Biochemist: The target is peptide chain release factor 2 (RF-2): MDAYEYSEMLKSLNIKMDNITHIVKPDNLNTRLKEIEELQQDSNFWNDSSNVAKIGQEKTRTQRVLAKYNNAFNALKDGVEYFELAKAEKDEDTLEMLYDDANNLETAIHTLEVEMMLSGKQDSSNAIVTIHPGAGGTESQDWASMLYRMYLRWAERHDFKVEELDYQAGEEAGIIDKY

The starting minibinder is: SDDIPKLKIKGNELTITMGEKAIEKLKAKLKKLKDKKEKDDETEKKILAIEIVLKGHKKAGSDEITITMLREVLIDIVVTLLDVFQEDVEVEIV

The predicted pose of the binder on its target:
């Protein structure tokens, strides 16, 4: 990779980052975090335990999205700044490091863009999840078990309450609650 | 084109089309992840996502598999595949 190719990559990534900014709307999220922090300073807020939990979950989700956004935005901003500085100072070691990291930066921005496009319509309702292994014996049961494990890990990471409604060998049904 | 994985997301349905070269790359990545001395939650998530895709491919006996899960959960699989294949993957969101 050379300086021209890296510069063209940065232009493309800035376009993608603008799209991510449009989807995430970080100014709105920052404003919402300030509102939540003000709510949490009110002594009356702590009197309603279900509302405390609900607002706490919203704060966590909003902080997580902002952290992903800021990490990507700052990585791209740093890439642009280090590239311009390294060119101006003819720092070939820094340029080589930037070129070696180019694919990682490109993948990070593209992956975040896809993730935000897929996350655009969150369902805030409870979900009933049923996993059917289908006909196929042990291999289909292993498959369903792996999918169930993925649901459990996802629910735990997002602080969903999981309640198992019905369990049969190879079939599982439950409720994933949002606070 | 023939060796480039294709991901199609429609609602709660993820369709993955992969040839043998892509499958071998997934197997190689899975081995690297499993051989790590310490595995954080992100590594364990990638391992599970890759295992689900490989098992689904073996179960289906074809280049194409379909996974039906909540879209928010499917994101974990999609992000993992994008990390593995980087620019060598096509994504269609319907």
């Amino acid at each position: 990779m050379d300086a021209y190719e890296y510069s063209e990559m940065l232009k493309s990534l800035n376009i993608k980052m603008d799209n991510i900014t449009h989807i995430v709307k970080p100014d709105n999220l920052n404003t919402r975090l300030k509102e939540i922090e003000e709510l949490q300073q009110d002594s009356n807020f702590w009197n309603d335990s279900s509302n405390v939990a609900k607002i706490g979950q919203e704060k966590t989700r909003t902080q997580r999205v902002l952290a992903k956004y800021n990490n990507a935005f700052n990585a791209l901003k740093d890439g642009v700044e280090y590239f311009e500085l390294a060119k101006a100072e003819k720092d070939e070691d820094t340029l080589e490091m930037l070129y070696d990291d180019a694919n990682n930066l490109e993948t990070a921005i593209h992956t975040l863009e896809v993730e935000m496009m897929l996350s655009g319509k969150q369902d805030s309702s409870n979900a009933i999840v049923t996993i059917h292994p289908g006909a196929g014996g042990t291999e289909s049961q292993d498959w369903a078990s792996m999918l169930y494990r993925m649901y459990l890990r996802w629910a735990e990471r997002h602080d969903f309450k999981v309640e198992e409604l019905d369990y049969q060998a190879g079939e599982e049904a439950g409720i994933i609650d949002k606070y | 084109s023939d060796d480039i994985p294709k991901l199609k997301i429609k609602g709660n349905e993820l369709t993955i089309t992969m040839g043998e070269k892509a499958i071998e790359k997934l197997k190689a990545k899975l081995k690297k992840l499993k051989d790590k001395k310490e595995k954080d939650d992100e590594t364990e998530k990638k391992i599970l996502a890759i295992e689900i895709v490989l098992k689904g491919h073996k179960k289906a006996g074809s280049d194409e598999i379909t996974i039906t899960m909540l879209r928010e959960v499917l994101i974990d699989i999609v992000v993992t595949l994008l990390d593995v294949f980087q620019e060598d993957v096509e994504v269609e969101i319907v």

Structural biologist: All structures and binding effects here are computed predictions, not measurements.

Biochemist: Binder R71 touches target L118 and hydrogen-bonds to its backbone. True or false: R71E would outperform the starting template.

Structural biologist: False; it is predicted to bind far worse, with no reliable placement. Glutamate probably fails because its side chain cannot donate that hydrogen bond.

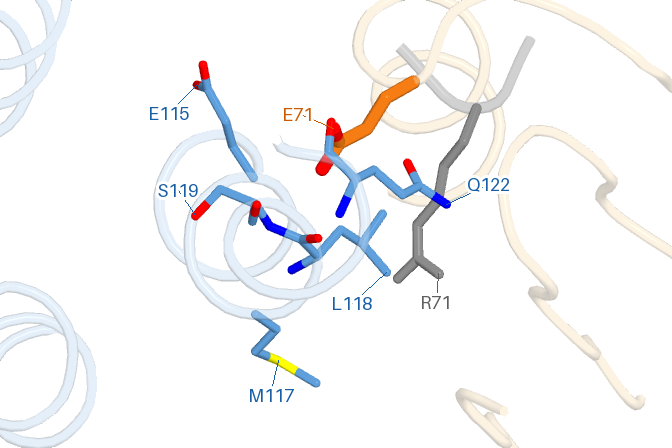
R71E, with the old side chain gray, the new one orange, and target residues including E115 and L118 blue. Only one of the repeated predictions is pictured each time, with dashes for its possible hydrogen bonds; the description keeps to bonds found in a majority of the models.

Biochemist: Binder V73 nestles against target M150, Y151 and W154. How would V73D fare?

Structural biologist: Likely worse than the template. Its position on the target is uncertain, but burying a charge among these hydrophobic side chains would presumably be costly.

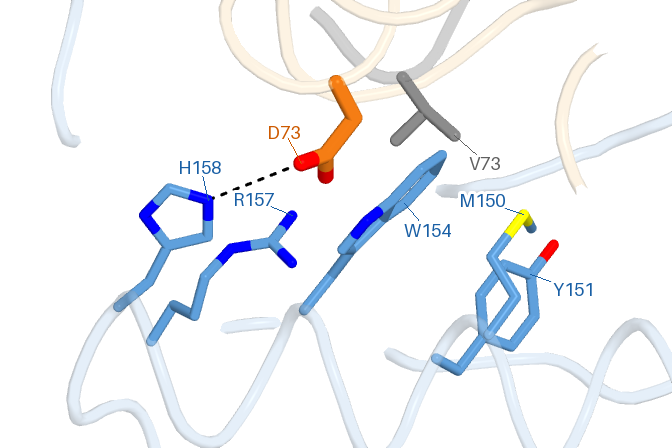
V73D with target M150, Y151 and W154.

Biochemist: I93, on the binder's fourth strand, touches target M117 and L118. Is I93V deleterious?

Structural biologist: Yes, predicted binding is weaker. No dependable complex emerges, so the contacts cannot explain why this small trim hurts.

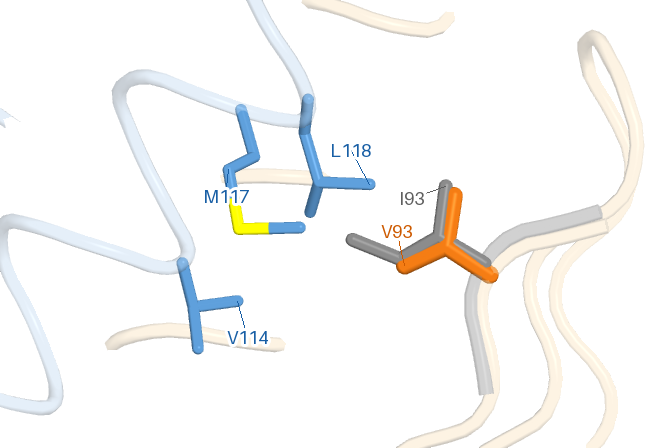
I93V with target V114, M117 and L118.

Biochemist: V79, in the binder's third helix, meets target T111 and E115. True or false: V79P would beat the template.

Structural biologist: False, it is expected to underperform. The binding arrangement is unresolved; proline lacks a backbone amide hydrogen and probably disrupts this interface helix.

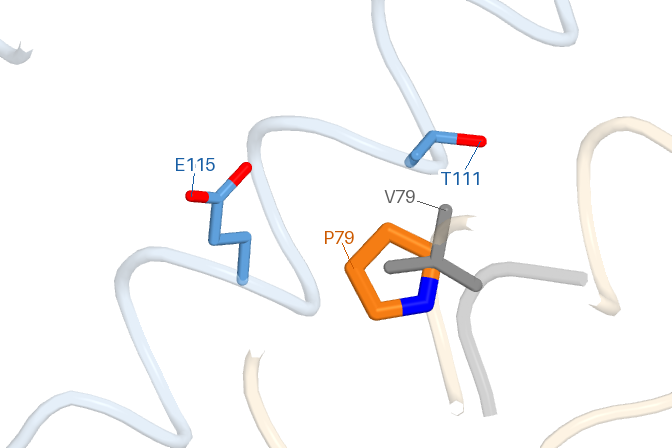
V79P with target T111 and E115.

Biochemist: Binder loop residue E87 sits near target E106. How would an E87T mutant do?

Structural biologist: Likely better, so it becomes the template. Threonine rests against target E106, and binder Q86 gains a hydrogen bond to target N103. Removing repulsion between negative charges plausibly helps.

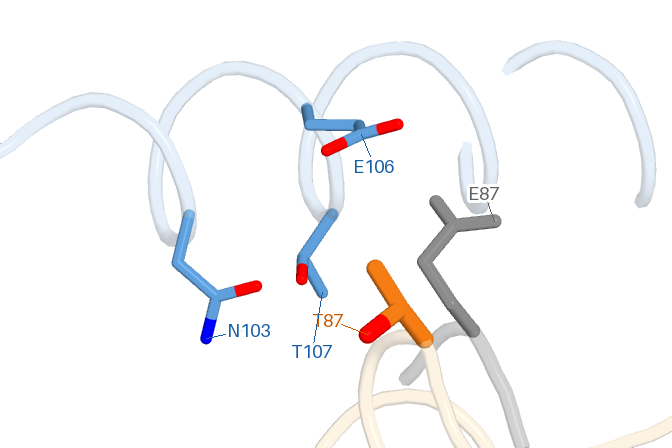
E87T with target N103, E106 and T107.

Biochemist: V91, on the binder's fourth strand, contacts target V114. Is V91R harmful?

Structural biologist: Yes, the predicted loss is large. The mutant cannot be placed confidently; a long, charged arginine probably fits this nonpolar contact poorly.

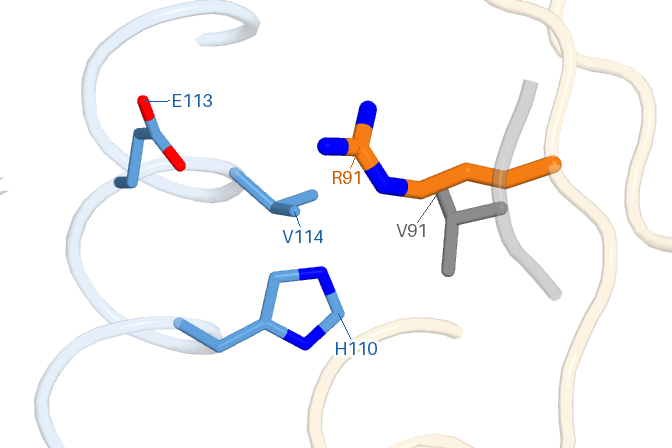
V91R with target H110, E113 and V114.

Biochemist: K59, in the binder's second helix, lies against target S140 and W143. True or false: K59L would improve on the template.

Structural biologist: False, they are predicted to roughly tie, so lysine stays. Leucine touches target E139 and W143, and may simply substitute for lysine's hydrocarbon stem.

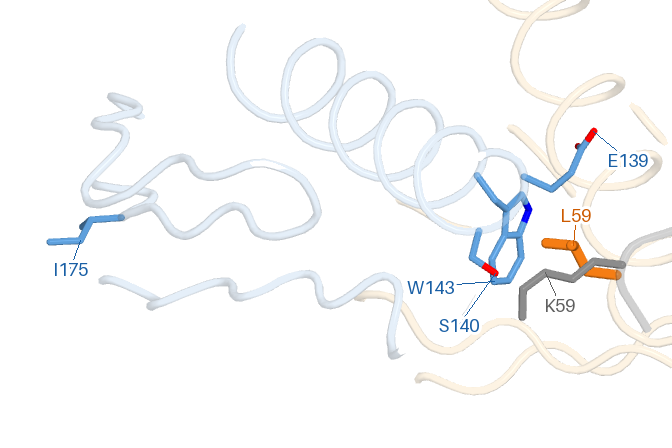
K59L with target E139, S140 and W143.

Biochemist: K45, in the same binder helix, is close to target R157. Were the binder to carry K45D, how would it fare?

Structural biologist: Better, by prediction, and the mutation is kept. Aspartate forms salt bridges with target R153 and R157, apparently turning repulsion into attraction.

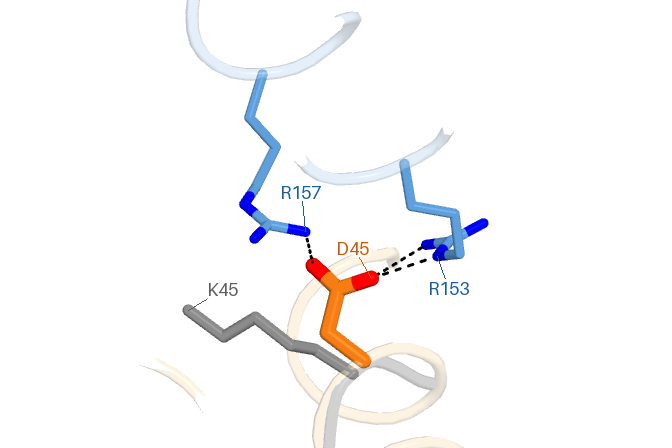
K45D with target R153 and R157.

Biochemist: Binder loop residue L70 touches target A127 and Y151, with a backbone hydrogen bond to the latter. Is L70V deleterious?

Structural biologist: Yes, modelled binding worsens. Valine retains only the Y151 packing. Binder M69 also loses target M150, although binder I52 gains a backbone hydrogen bond to target W143. Leucine's longer reach seems useful here.

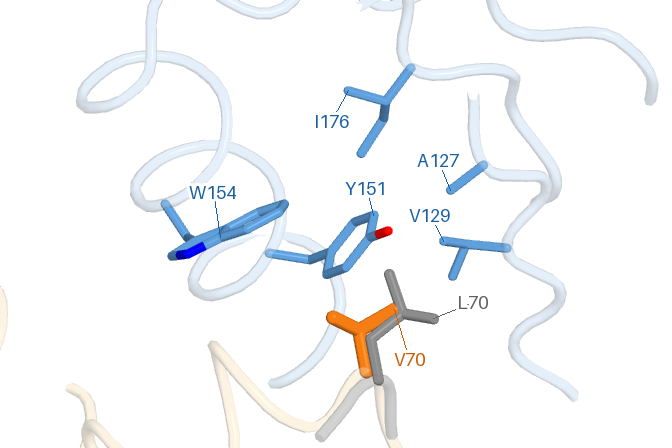
L70V with target A127, V129 and Y151.

Biochemist: D83, in the binder's third helix, has no consistent target contact. True or false: D83L would outperform the template.

Structural biologist: True in the prediction, making this the new template. Leucine only grazes target T107 and T111, so contacts explain little. Its greater preference for helices, or the removal of a charge, may contribute.

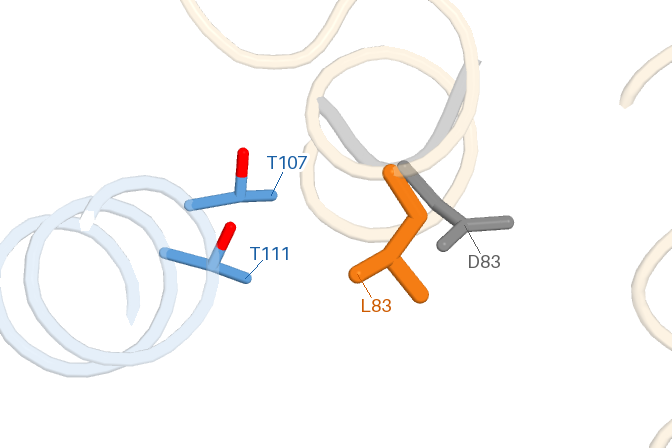
D83L with target T107 and T111.

Biochemist: Binder K59 still touches target S140 and W143. How would K59I compare?

Structural biologist: Likely on par, leaving the template unchanged. Like leucine, isoleucine meets target E139 and W143, suggesting that the positive charge is dispensable.

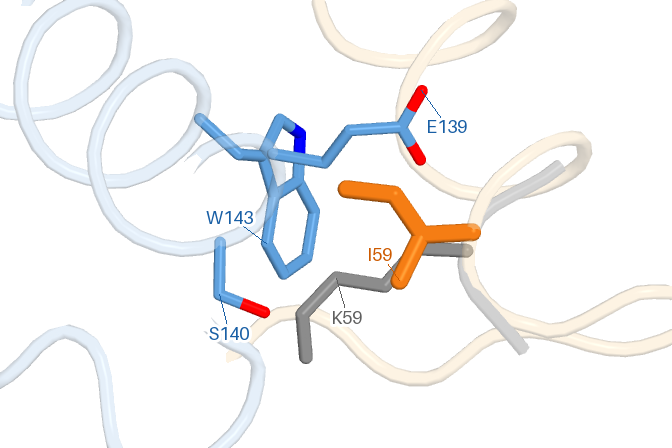
K59I with target E139, S140 and W143.

Biochemist: I52, in the binder's second helix, contacts target W143, M146, L147 and M150. Does I52M hurt?

Structural biologist: No, it is predicted to be about neutral, and isoleucine stays. Methionine keeps only W143. Binder K55 loses its salt bridge to target E139, binder M69 its contact with target M150, and binder L70 its hydrogen bond to target Y151. Binder D76 gains contact with target W154, but these shifts do not readily explain a tie.

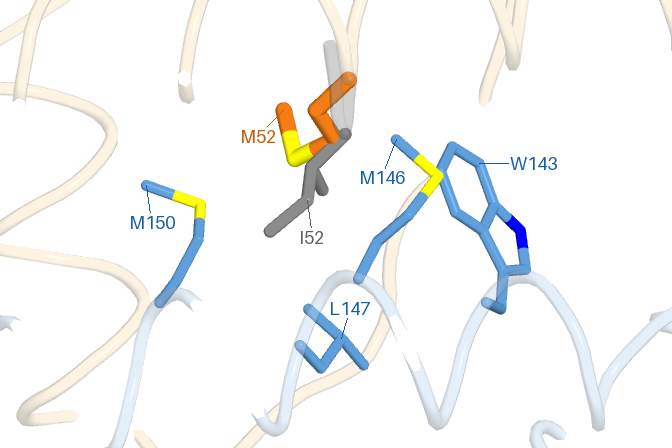
I52M with target W143, M146, L147 and M150.

Biochemist: I77, in the binder's third helix, leans on target M150. True or false: I77F would do better.

Structural biologist: False, the two are expected to be about level, so it is not adopted. Phenylalanine still meets M150, and binder E72 and D76 gain hydrogen bonds to target W154. Losses may offset this: the binder's K55 salt bridge goes, as do its loop contacts with target L147 and V129.

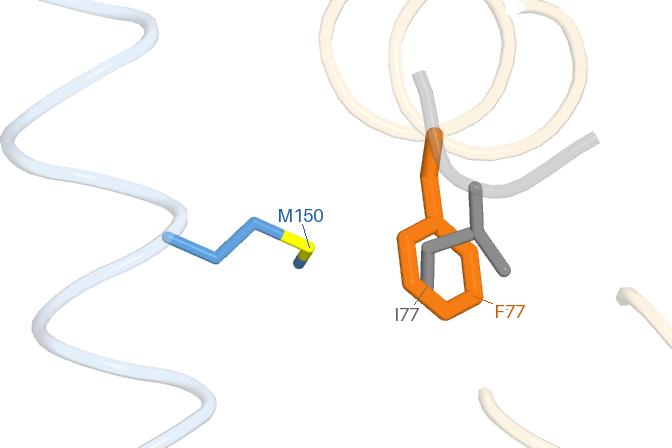
I77F with target M150.

Biochemist: Back to binder I93, against target M117 and L118. How would I93E fare?

Structural biologist: Likely better, and it joins the template. Glutamate keeps only L118; binder L70 gains target A127, while binder V78 loses target L118. The contacts do not explain why glutamate helps when valine hurts. Perhaps this nearly terminal position is exposed enough to favor a charged tip.

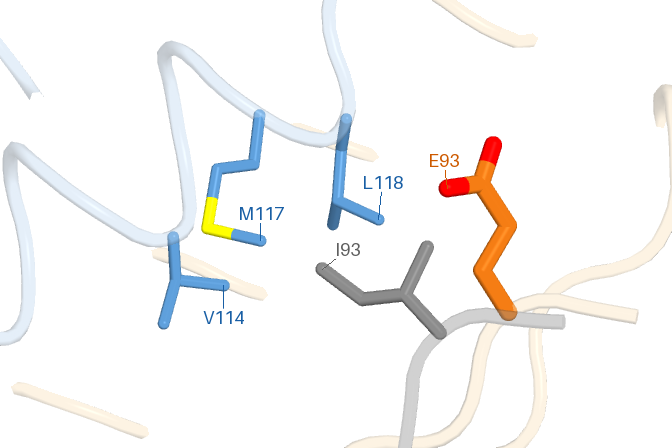
I93E with target V114, M117 and L118.

Biochemist: G56, in the binder's second helix, just brushes target W143. Is G56F deleterious?

Structural biologist: Yes, computed binding is poorer. Phenylalanine packs against W143, but binder I52 loses target W143 and L147, and binder K59 loses target S140. Binder R71 and I75 gain target Q122 and S119, respectively. The bulky ring may wedge its neighbors away from the target.

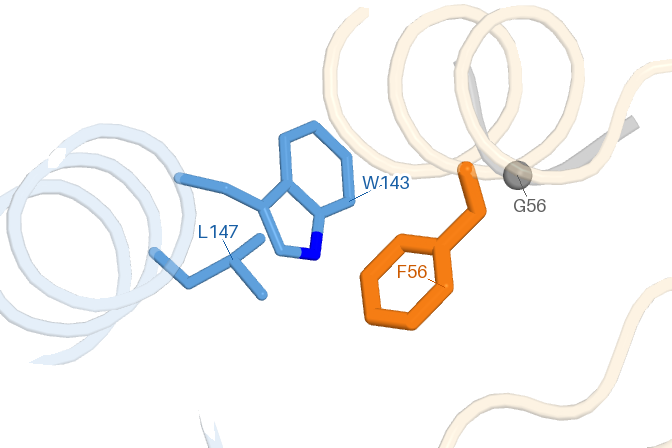
G56F with target W143 and L147.

Biochemist: L48, in that same binder helix, rests on target R149 and M150. True or false: L48P would beat the template.

Structural biologist: False, it is predicted to underperform. Proline only skims target M150 and R157. Binder D41 loses its backbone hydrogen bond to target R153, and binder K59 and L70 lose target S140 and A127, respectively. Proline probably distorts the helix while removing leucine's packing.

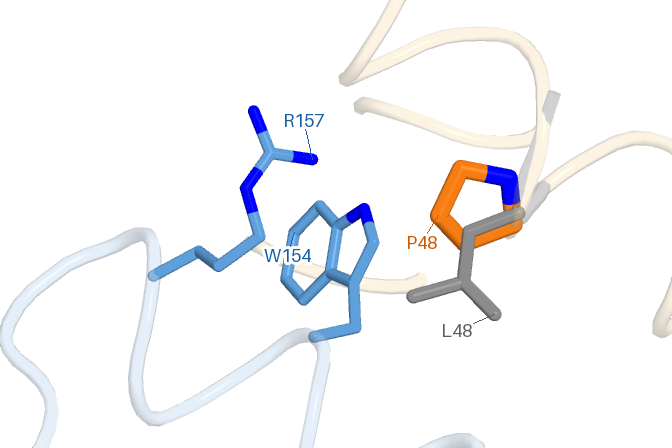
L48P with target W154 and R157, the old binder overlaid on the new pose.

Biochemist: Which design comes out best overall?

Structural biologist: The one carrying K45D, D83L, E87T and I93E, predicted to bind far better than the start: SDDIPKLKIKGNELTITMGEKAIEKLKAKLKKLKDKKEKDDETEDKILAIEIVLKGHKKAGSDEITITMLREVLIDIVVTLLLVFQTDVEVEEV

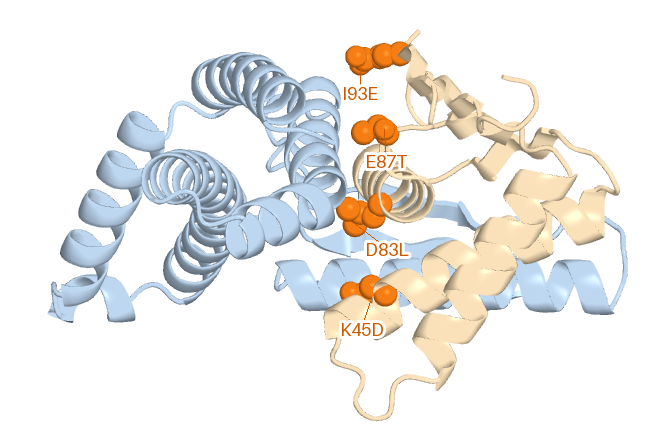
The final complex, with the target pale blue, the binder pale orange and side chains that differ from the start as orange spheres.

Biochemist: So what does this target want from a binder?

Structural biologist: The predictions favor a hydrophobic core, with binder L48, I52, M69, L70, V73 and I77 covering the target surface around W143, M150, Y151 and W154. Alongside it, binder I75, V79 and L82 follow the target helix from T111 to L118, and binder R71 donates a hydrogen bond to the target backbone.

Around that core, they favor aspartate at binder position 45, facing target R153 and R157, and neutral threonine at binder position 87, near target E106. Leucine at 83 and glutamate at 93 also suit the binder, for less clear reasons, while its positions 52, 59 and 77 tolerate the hydrophobic replacements tried.

In the binder, the predictions argue against an acid at 71 or 73, arginine at 91, shortening to valine at 70 or 93, a bulky ring at 56, and proline within the interface helices.